Engineer: An aspartate sits in a loop of our target, a DOMON domain-containing protein from Trifolium, facing a 65-residue minibinder.

The target sequence is: MVSNMLRLVLCLLVLNSLHLTSSAQRCKEYHFPAHKVYDNCKDLPRLSSFLHWTYSEATGNLDIAFRHTEIASNRWVAWAINPKNNTNNAMIGAQALVAIPQSNGNAKVYTSSITSYDINLKNRSNIIYDYIGLISTYQNSEVVIYATLTLPIGTKSLVHLWQDGPLVASVPQKHELDYAHLHSKEVLHLV

The starting binder is: MDPALMAEYLAAKAEDRRLRALLERRPGWAPGPPLTDEEFAETQREQDANEERIRELIRQADRSA

Backbone model:
Amino acid sequence: MVSNMLRLVLCLLVLNSLHLTSSAQRCKEYHFPAHKVYDNCKDLPRLSSFLHWTYSEATGNLDIAFRHTEIASNRWVAWAINPKNNTNNAMIGAQALVAIPQSNGNAKVYTSSITSYDINLKNRSNIIYDYIGLISTYQNSEVVIYATLTLPIGTKSLVHLWQDGPLVASVPQKHELDYAHLHSKEVLHLV
Amino acid sequence: MDPALMAEYLAAKAEDRRLRALLERRPGWAPGPPLTDEEFAETQREQDANEERIRELIRQADRSA
Repeated sequence: MVSNMLRLVLCLLVLNSLHLTSSAQRCKEYHFPAHKVYDNCKDLPRLSSFLHWTYSEATGNLDIAFRHTEIASNRWVAWAINPKNNTNNAMIGAQALVAIPQSNGNAKVYTSSITSYDINLKNRSNIIYDYIGLISTYQNSEVVIYATLTLPIGTKSLVHLWQDGPLVASVPQKHELDYAHLHSKEVLHLV
Repeated sequence: MDPALMAEYLAAKAEDRRLRALLERRPGWAPGPPLTDEEFAETQREQDANEERIRELIRQADRSA
């Protein structure tokens, strides 16, 4: 009798705790596998996205995890940088990392250098930055893109862009033209 | 950065590019015959070890900065 009442109370406390956790999502509460920790993170203003990063000024290495949450498996996801100092026309010259969800908890990831507004993310192309550790996952409706990009020594800021769009027969198609998809870019201050 | 540390770092980065080029031999990505399954597994192990080396060299550079 008392045990059943205690079980009910514990169940209600767990449900309430889950509700509070889901209503207070912030990047600092996120824990990566294998105890990976980044020095910095930011809740990005659009597309349910987050950036985590560690910047080595001595080597120019920018170590990132970009997270796009609440994404269906029939969509591509991208994170990109541009060495510009403002967001105007920042898609042109963007150096992108493109992820395509796969079954089994993985995502296919590849580089793409964007040269026009007629964006062709179907084909891999080289980016201007050297990099290591380019991998991506898709679990719990979340894409994560991991990479370490080597920037020019002395880089203090950059423009970054994030995006998602539809897949048709596993081929990336142009993203939607709503406000959120058109404005998912900002200046990132590394120092 | 200490010049000797820089030389080791640049050498490890060059090795990363070499190993990545081998692992990326696939139709539509990079030219050349794909690695066999055994060659791919060995090359991947070399790449994983070299990535760990690069991350350690970055940490050393940060400590001496």

How do the two meet?

Analyst: That aspartate is the target's Asp130, and it forms salt bridges with Lys13, Arg17 and Arg20 on the binder's first helix. The second helix lies along the target's Ile132, Thr59, Asn61 and Ser56, while the binder's Trp29, in the connecting loop, rests against the target's Tyr110 and Arg124. Every structure and every effect on binding here comes from a model's prediction, and none is measured.

Engineer: With the starting design as the current lead, what does p.Lys13Glu do?

Analyst: Predicted affinity decreases sharply. Lys13, in the first helix, lies against the target's Asp130, pairs with its charge and hydrogen-bonds to the target's Thr150. With glutamate, the model cannot place the binder reliably. A plausible reason is that an attractive pairing gives way to neighbouring negative charges.

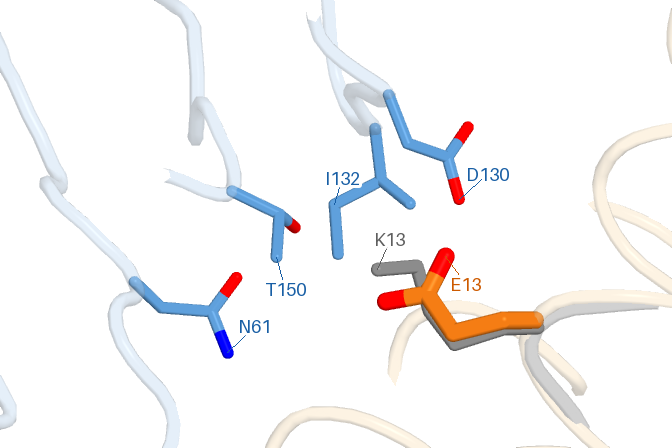
Binder p.Lys13Glu overlaid on the earlier pose near target Asn61, Asp130, Ile132 and Thr150, with the old side chain gray, the new one orange and target residues blue. In every panel, a dashed line is a polar contact in that particular model; the text goes by what most predictions agree on, which may be fewer bonds.

Engineer: How about p.Arg17Ile, a turn further along that helix?

Analyst: This design scores far below the current lead. Arginine makes a salt bridge to the target's Asp130, whereas the shorter, uncharged isoleucine keeps no consistent contact with the target. The binder's Asp62 settles against the target's Ser56, but that apparently cannot make up for the lost charge pair.

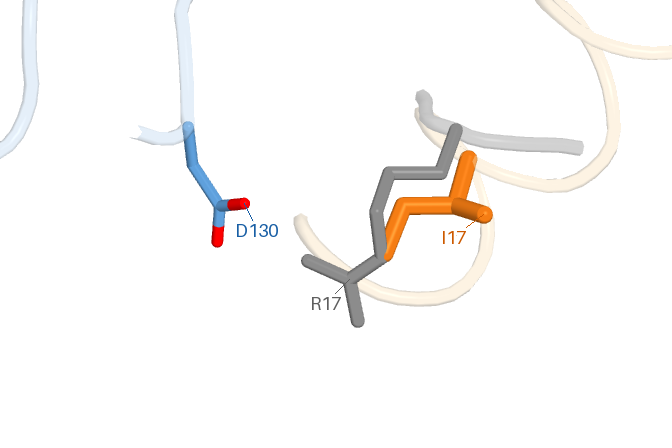
Binder p.Arg17Ile beside target Asp130.

Engineer: And p.Arg17Ser?

Analyst: By the model, it is much less likely to bind, and no dependable pose emerges. Serine is polar, but it has neither arginine's reach nor its charge. Together with isoleucine, it suggests that the salt bridge to Asp130 is what matters here.

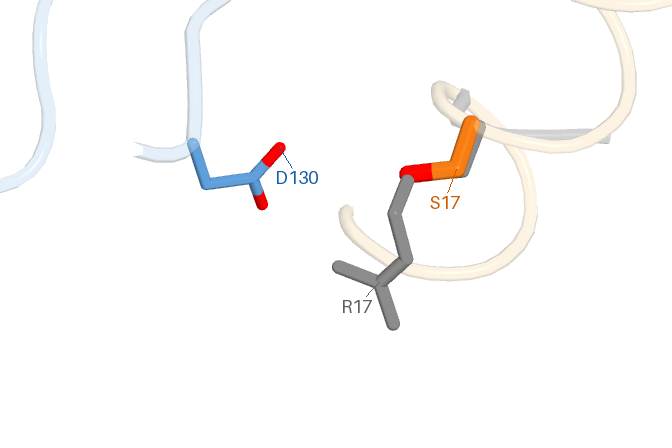
Binder p.Arg17Ser overlaid on the earlier pose beside target Asp130.

Engineer: What happens with p.Ile58Leu in the second helix?

Analyst: Predicted affinity falls steeply. Ile58 nestles against the target's Thr59 and Asn61, and with leucine the binder's placement becomes uncertain. The side chains are equal in size but branch at different carbons, so shape may matter, though the contacts don't explain so large a drop.

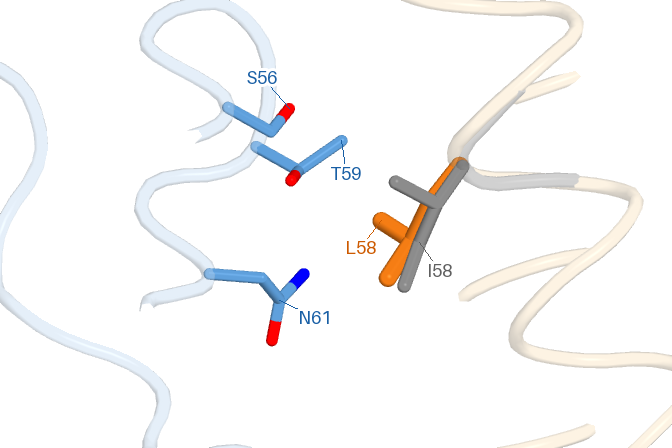
Binder p.Ile58Leu overlaid on the earlier pose near target Ser56, Thr59 and Asn61.

Engineer: What about p.Tyr9Trp, early in the first helix?

Analyst: It scores well below the current lead, a large loss. Tyr9 hydrogen-bonds to the target's Asn61, while the tryptophan design has no trustworthy pose. Tryptophan remains aromatic but is bulkier and lacks the hydroxyl, so it probably cannot reproduce that bond.

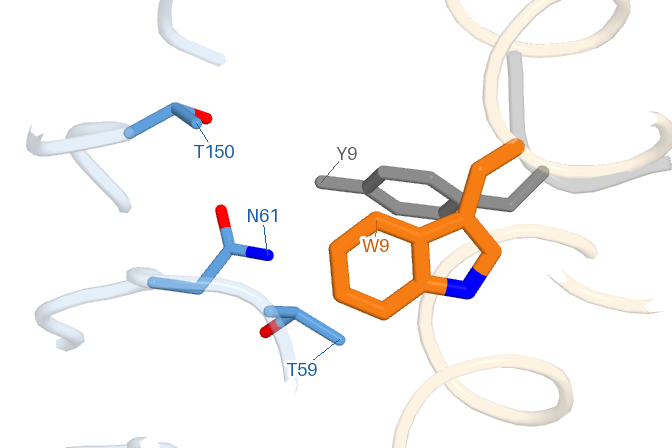
Binder p.Tyr9Trp overlaid on the earlier pose near target Thr59, Asn61 and Thr150.

Engineer: Back at position 13, how does p.Lys13Tyr fare?

Analyst: The model rates it far less likely to bind and finds no convincing arrangement for the complex. Tyrosine can hydrogen-bond, but it cannot replace lysine's salt bridge to Asp130. Since it is neutral, repulsion is evidently not needed for a loss at this position; removing the positive charge may be enough.

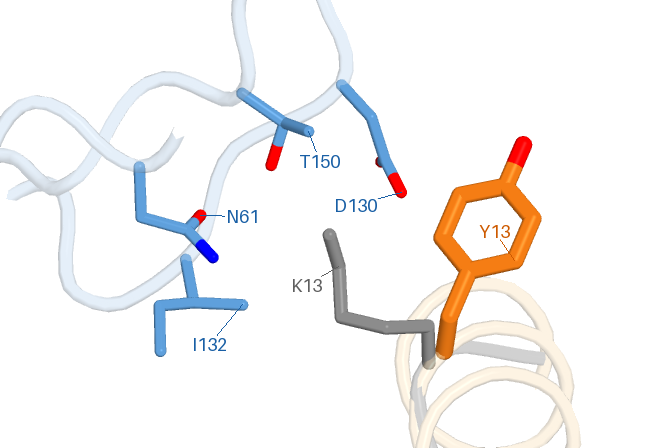
Binder p.Lys13Tyr overlaid on the earlier pose near target Asn61, Asp130, Ile132 and Thr150.

Engineer: What does p.Tyr9Asn give?

Analyst: A large decrease in predicted affinity, with the binding pose left unresolved. Asparagine has hydrogen-bonding groups but is much shorter than tyrosine. Taken with tryptophan, this suggests that the target's Asn61 needs a partner held at the distance and angle that tyrosine's ring provides.

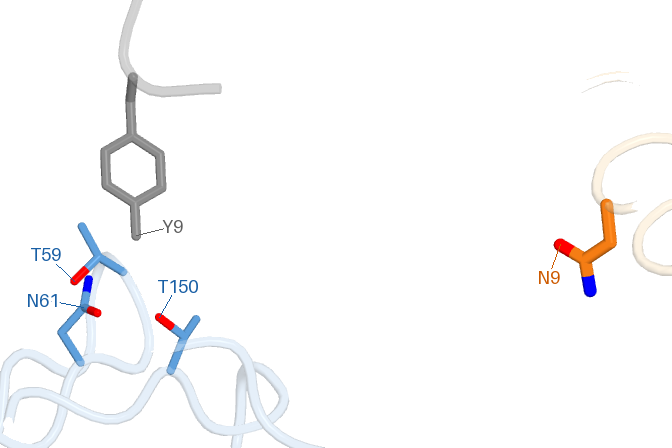
Binder p.Tyr9Asn overlaid on the earlier pose near target Thr59, Asn61 and Thr150.

Engineer: And p.Lys13Pro?

Analyst: That design scores far below the current lead, and the model settles on no reliable complex. Proline removes the amino group that serves Asp130 and Thr150, as the other substitutions here do. It may also distort the helix, since it cannot donate a backbone hydrogen bond.

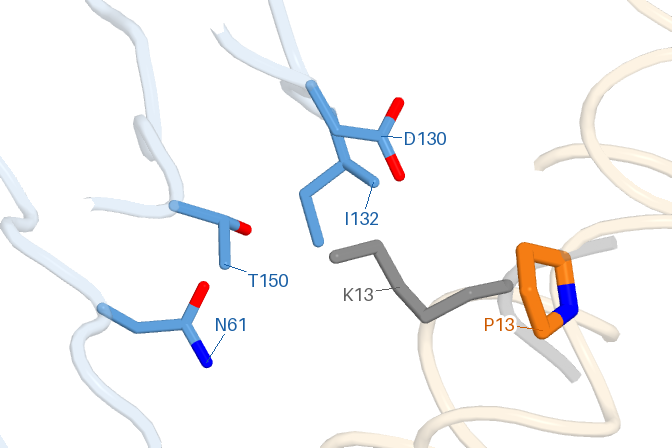
Binder p.Lys13Pro overlaid on the earlier pose near target Asn61, Asp130, Ile132 and Thr150.

Engineer: What about p.Ala61Leu, near the end of the binder's second helix?

Analyst: Predicted affinity increases. Alanine only grazes the target's Ala58 and Thr59, whereas leucine reaches far enough to rest against Thr59. The binder's Ile58 gives up its own contact with that threonine. Leucine presumably covers this loop more fully, and the design becomes the current lead.

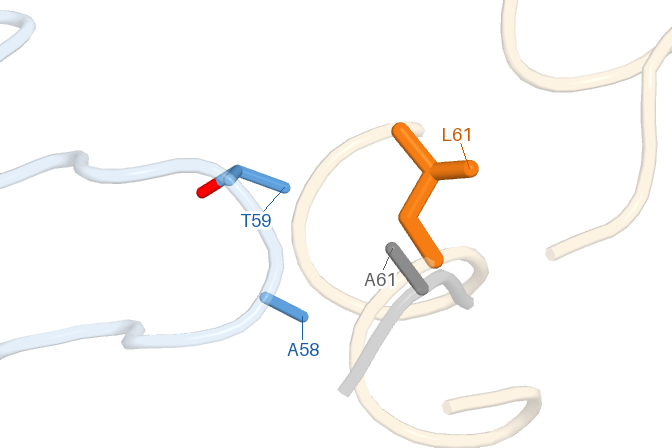
Binder p.Ala61Leu beside target Ala58 and Thr59.

Engineer: On that background, what does p.Asp16His do in the first helix?

Analyst: It is more likely to bind, by the model. Both aspartate and histidine lie against the target's Ile132, but a largely neutral ring may suit that hydrophobic side chain better, and it removes a negative charge from the vicinity of Asp130.

Other binder residues shift too. Lys13 moves its packing from Ile132 to Asp130, Glu51 comes against Ile132, and Arg55 no longer sits near the like-charged target Lys36. Any of these could contribute. The current lead now carries both His16 and Leu61.

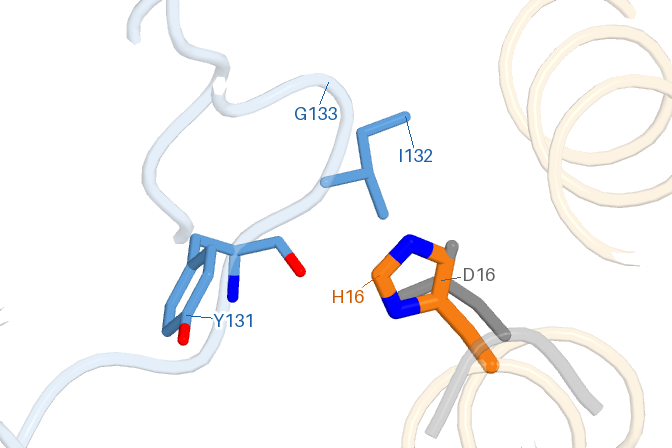
Binder p.Asp16His beside target Tyr131, Ile132 and Gly133.

Engineer: How does p.Lys13Val compare with it?

Analyst: Predicted affinity drops a long way. Valine still touches Asp130, but the salt bridge and the hydrogen bond to Thr150 are gone, and the binder's Arg20 also loses its bridge to Asp130. Mere contact seems insufficient, which fits every replacement of this lysine lacking its long, positive side chain.

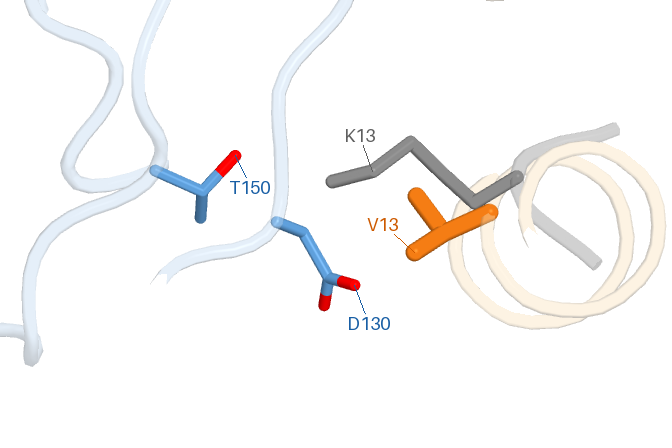
Binder p.Lys13Val beside target Asp130 and Thr150.

Engineer: What about p.Glu51Thr in the second helix?

Analyst: It scores about level with the current lead. Glu51 leans on the target's Ile132 and hydrogen-bonds to the backbone of Gly133. Threonine keeps the Ile132 contact without that bond, so the bond appears dispensable. The current lead retains glutamate.

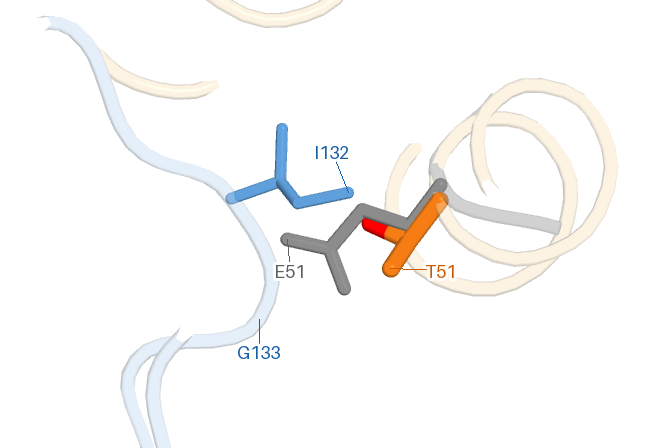
Binder p.Glu51Thr beside target Ile132 and Gly133.

Engineer: And p.Thr36Ser, in the binder's loop?

Analyst: Predicted affinity is essentially unchanged. Neither threonine nor serine makes lasting contact with the target, so dropping a methyl group here probably has little to disturb. The substitution is not carried forward.

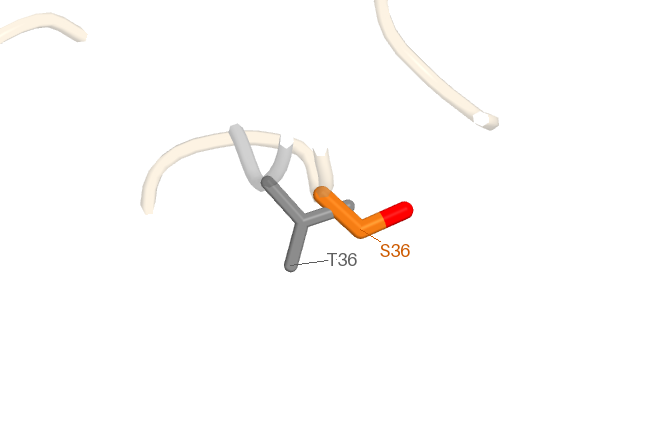
Binder p.Thr36Ser, with no target residue close enough to be drawn.

Engineer: What does p.Asp62Leu do at the end of the second helix?

Analyst: The model makes this design much less likely to bind. Asp62 hydrogen-bonds to Ser56, on a target strand, and with leucine no pose can be trusted. Leucine's side chain cannot accept a hydrogen bond, which is a likely cause. The residue that helps at neighbouring position 61 seems ill suited to this polar partner.

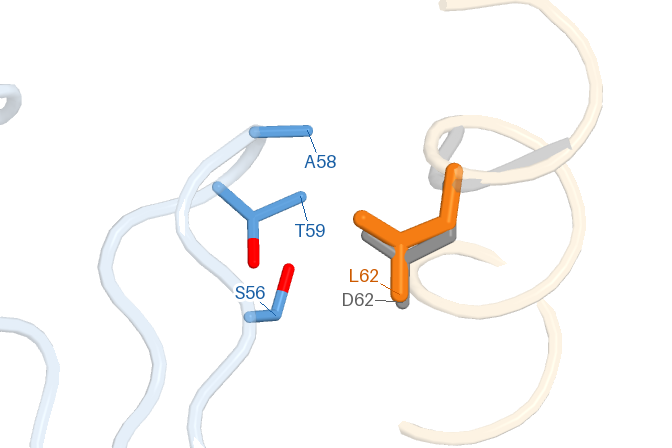
Binder p.Asp62Leu overlaid on the earlier pose near target Ser56, Ala58 and Thr59.

Engineer: How about p.Glu51Arg?

Analyst: It scores below the current lead. Arginine lies against Ile132 and Gly133 but lacks glutamate's hydrogen bond to the backbone. Threonine loses that bond at no evident cost, so arginine's bulk or positive charge is the likelier problem, though the contacts don't say which.

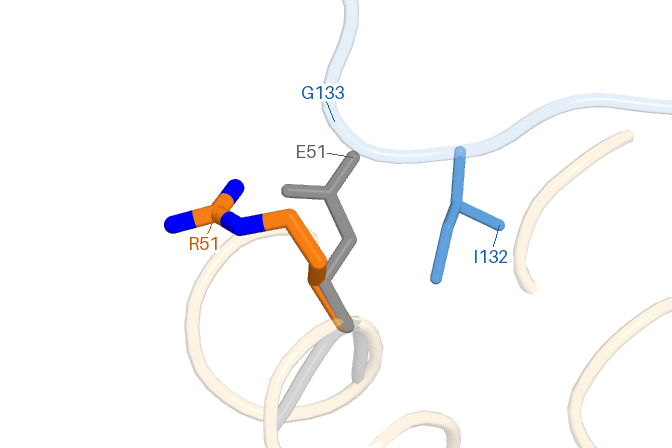
Binder p.Glu51Arg beside target Ile132 and Gly133.

Engineer: And p.Arg20Tyr in the first helix?

Analyst: Predicted affinity decreases greatly. Arg20 forms a salt bridge with Asp130, lies against the target's Tyr131 and hydrogen-bonds to both its backbone and its side chain. Tyrosine keeps the packing and the side-chain bond but loses the salt bridge and the backbone bond. Those losses seem to outweigh any relief from removing a positive charge near the target's Arg124.

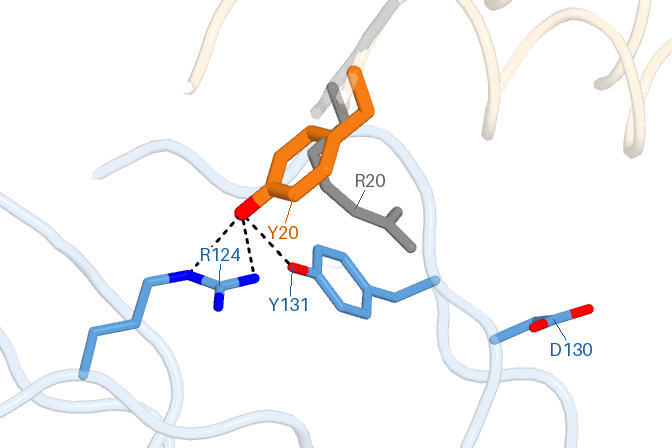
Binder p.Arg20Tyr beside target Arg124, Asp130 and Tyr131.

Engineer: Which design comes out best overall?

Analyst: The one combining p.Ala61Leu and p.Asp16His. It scores far above the starting design, and the model is confident of its interface.

Its sequence is: MDPALMAEYLAAKAEHRRLRALLERRPGWAPGPPLTDEEFAETQREQDANEERIRELIRQLDRSA

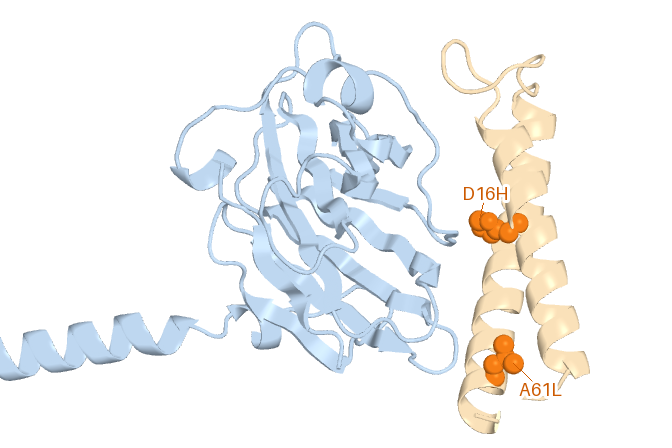
The whole final complex, with the target pale blue, the binder pale orange and the side chains of the substituted His16 and Leu61 as orange spheres.

Engineer: So what does this target want from a binder?

Analyst: Above all, the predictions favor long, positive side chains around the target's Asp130: lysine at binder position 13 and arginine at 17 and 20. They also favor tyrosine at 9 for the target's Asn61, aspartate at 62 for Ser56, and isoleucine at 58, where even leucine is a poor substitute. Modelled binding improves with leucine at 61 against Thr59 and histidine at 16 against Ile132.

The binder's Glu24 pairs with Arg124, Trp29 covers Tyr110 and Arg124, and Ile54 meets Ile132, though no substitution tests their importance. Position 51 accepts glutamate or threonine, and position 36 threonine or serine.

The predictions argue against neutral or acidic replacements for the basic residues facing Asp130, tryptophan or asparagine at 9, arginine at 51, and a hydrophobic leucine in place of the hydrogen-bond acceptor at 62.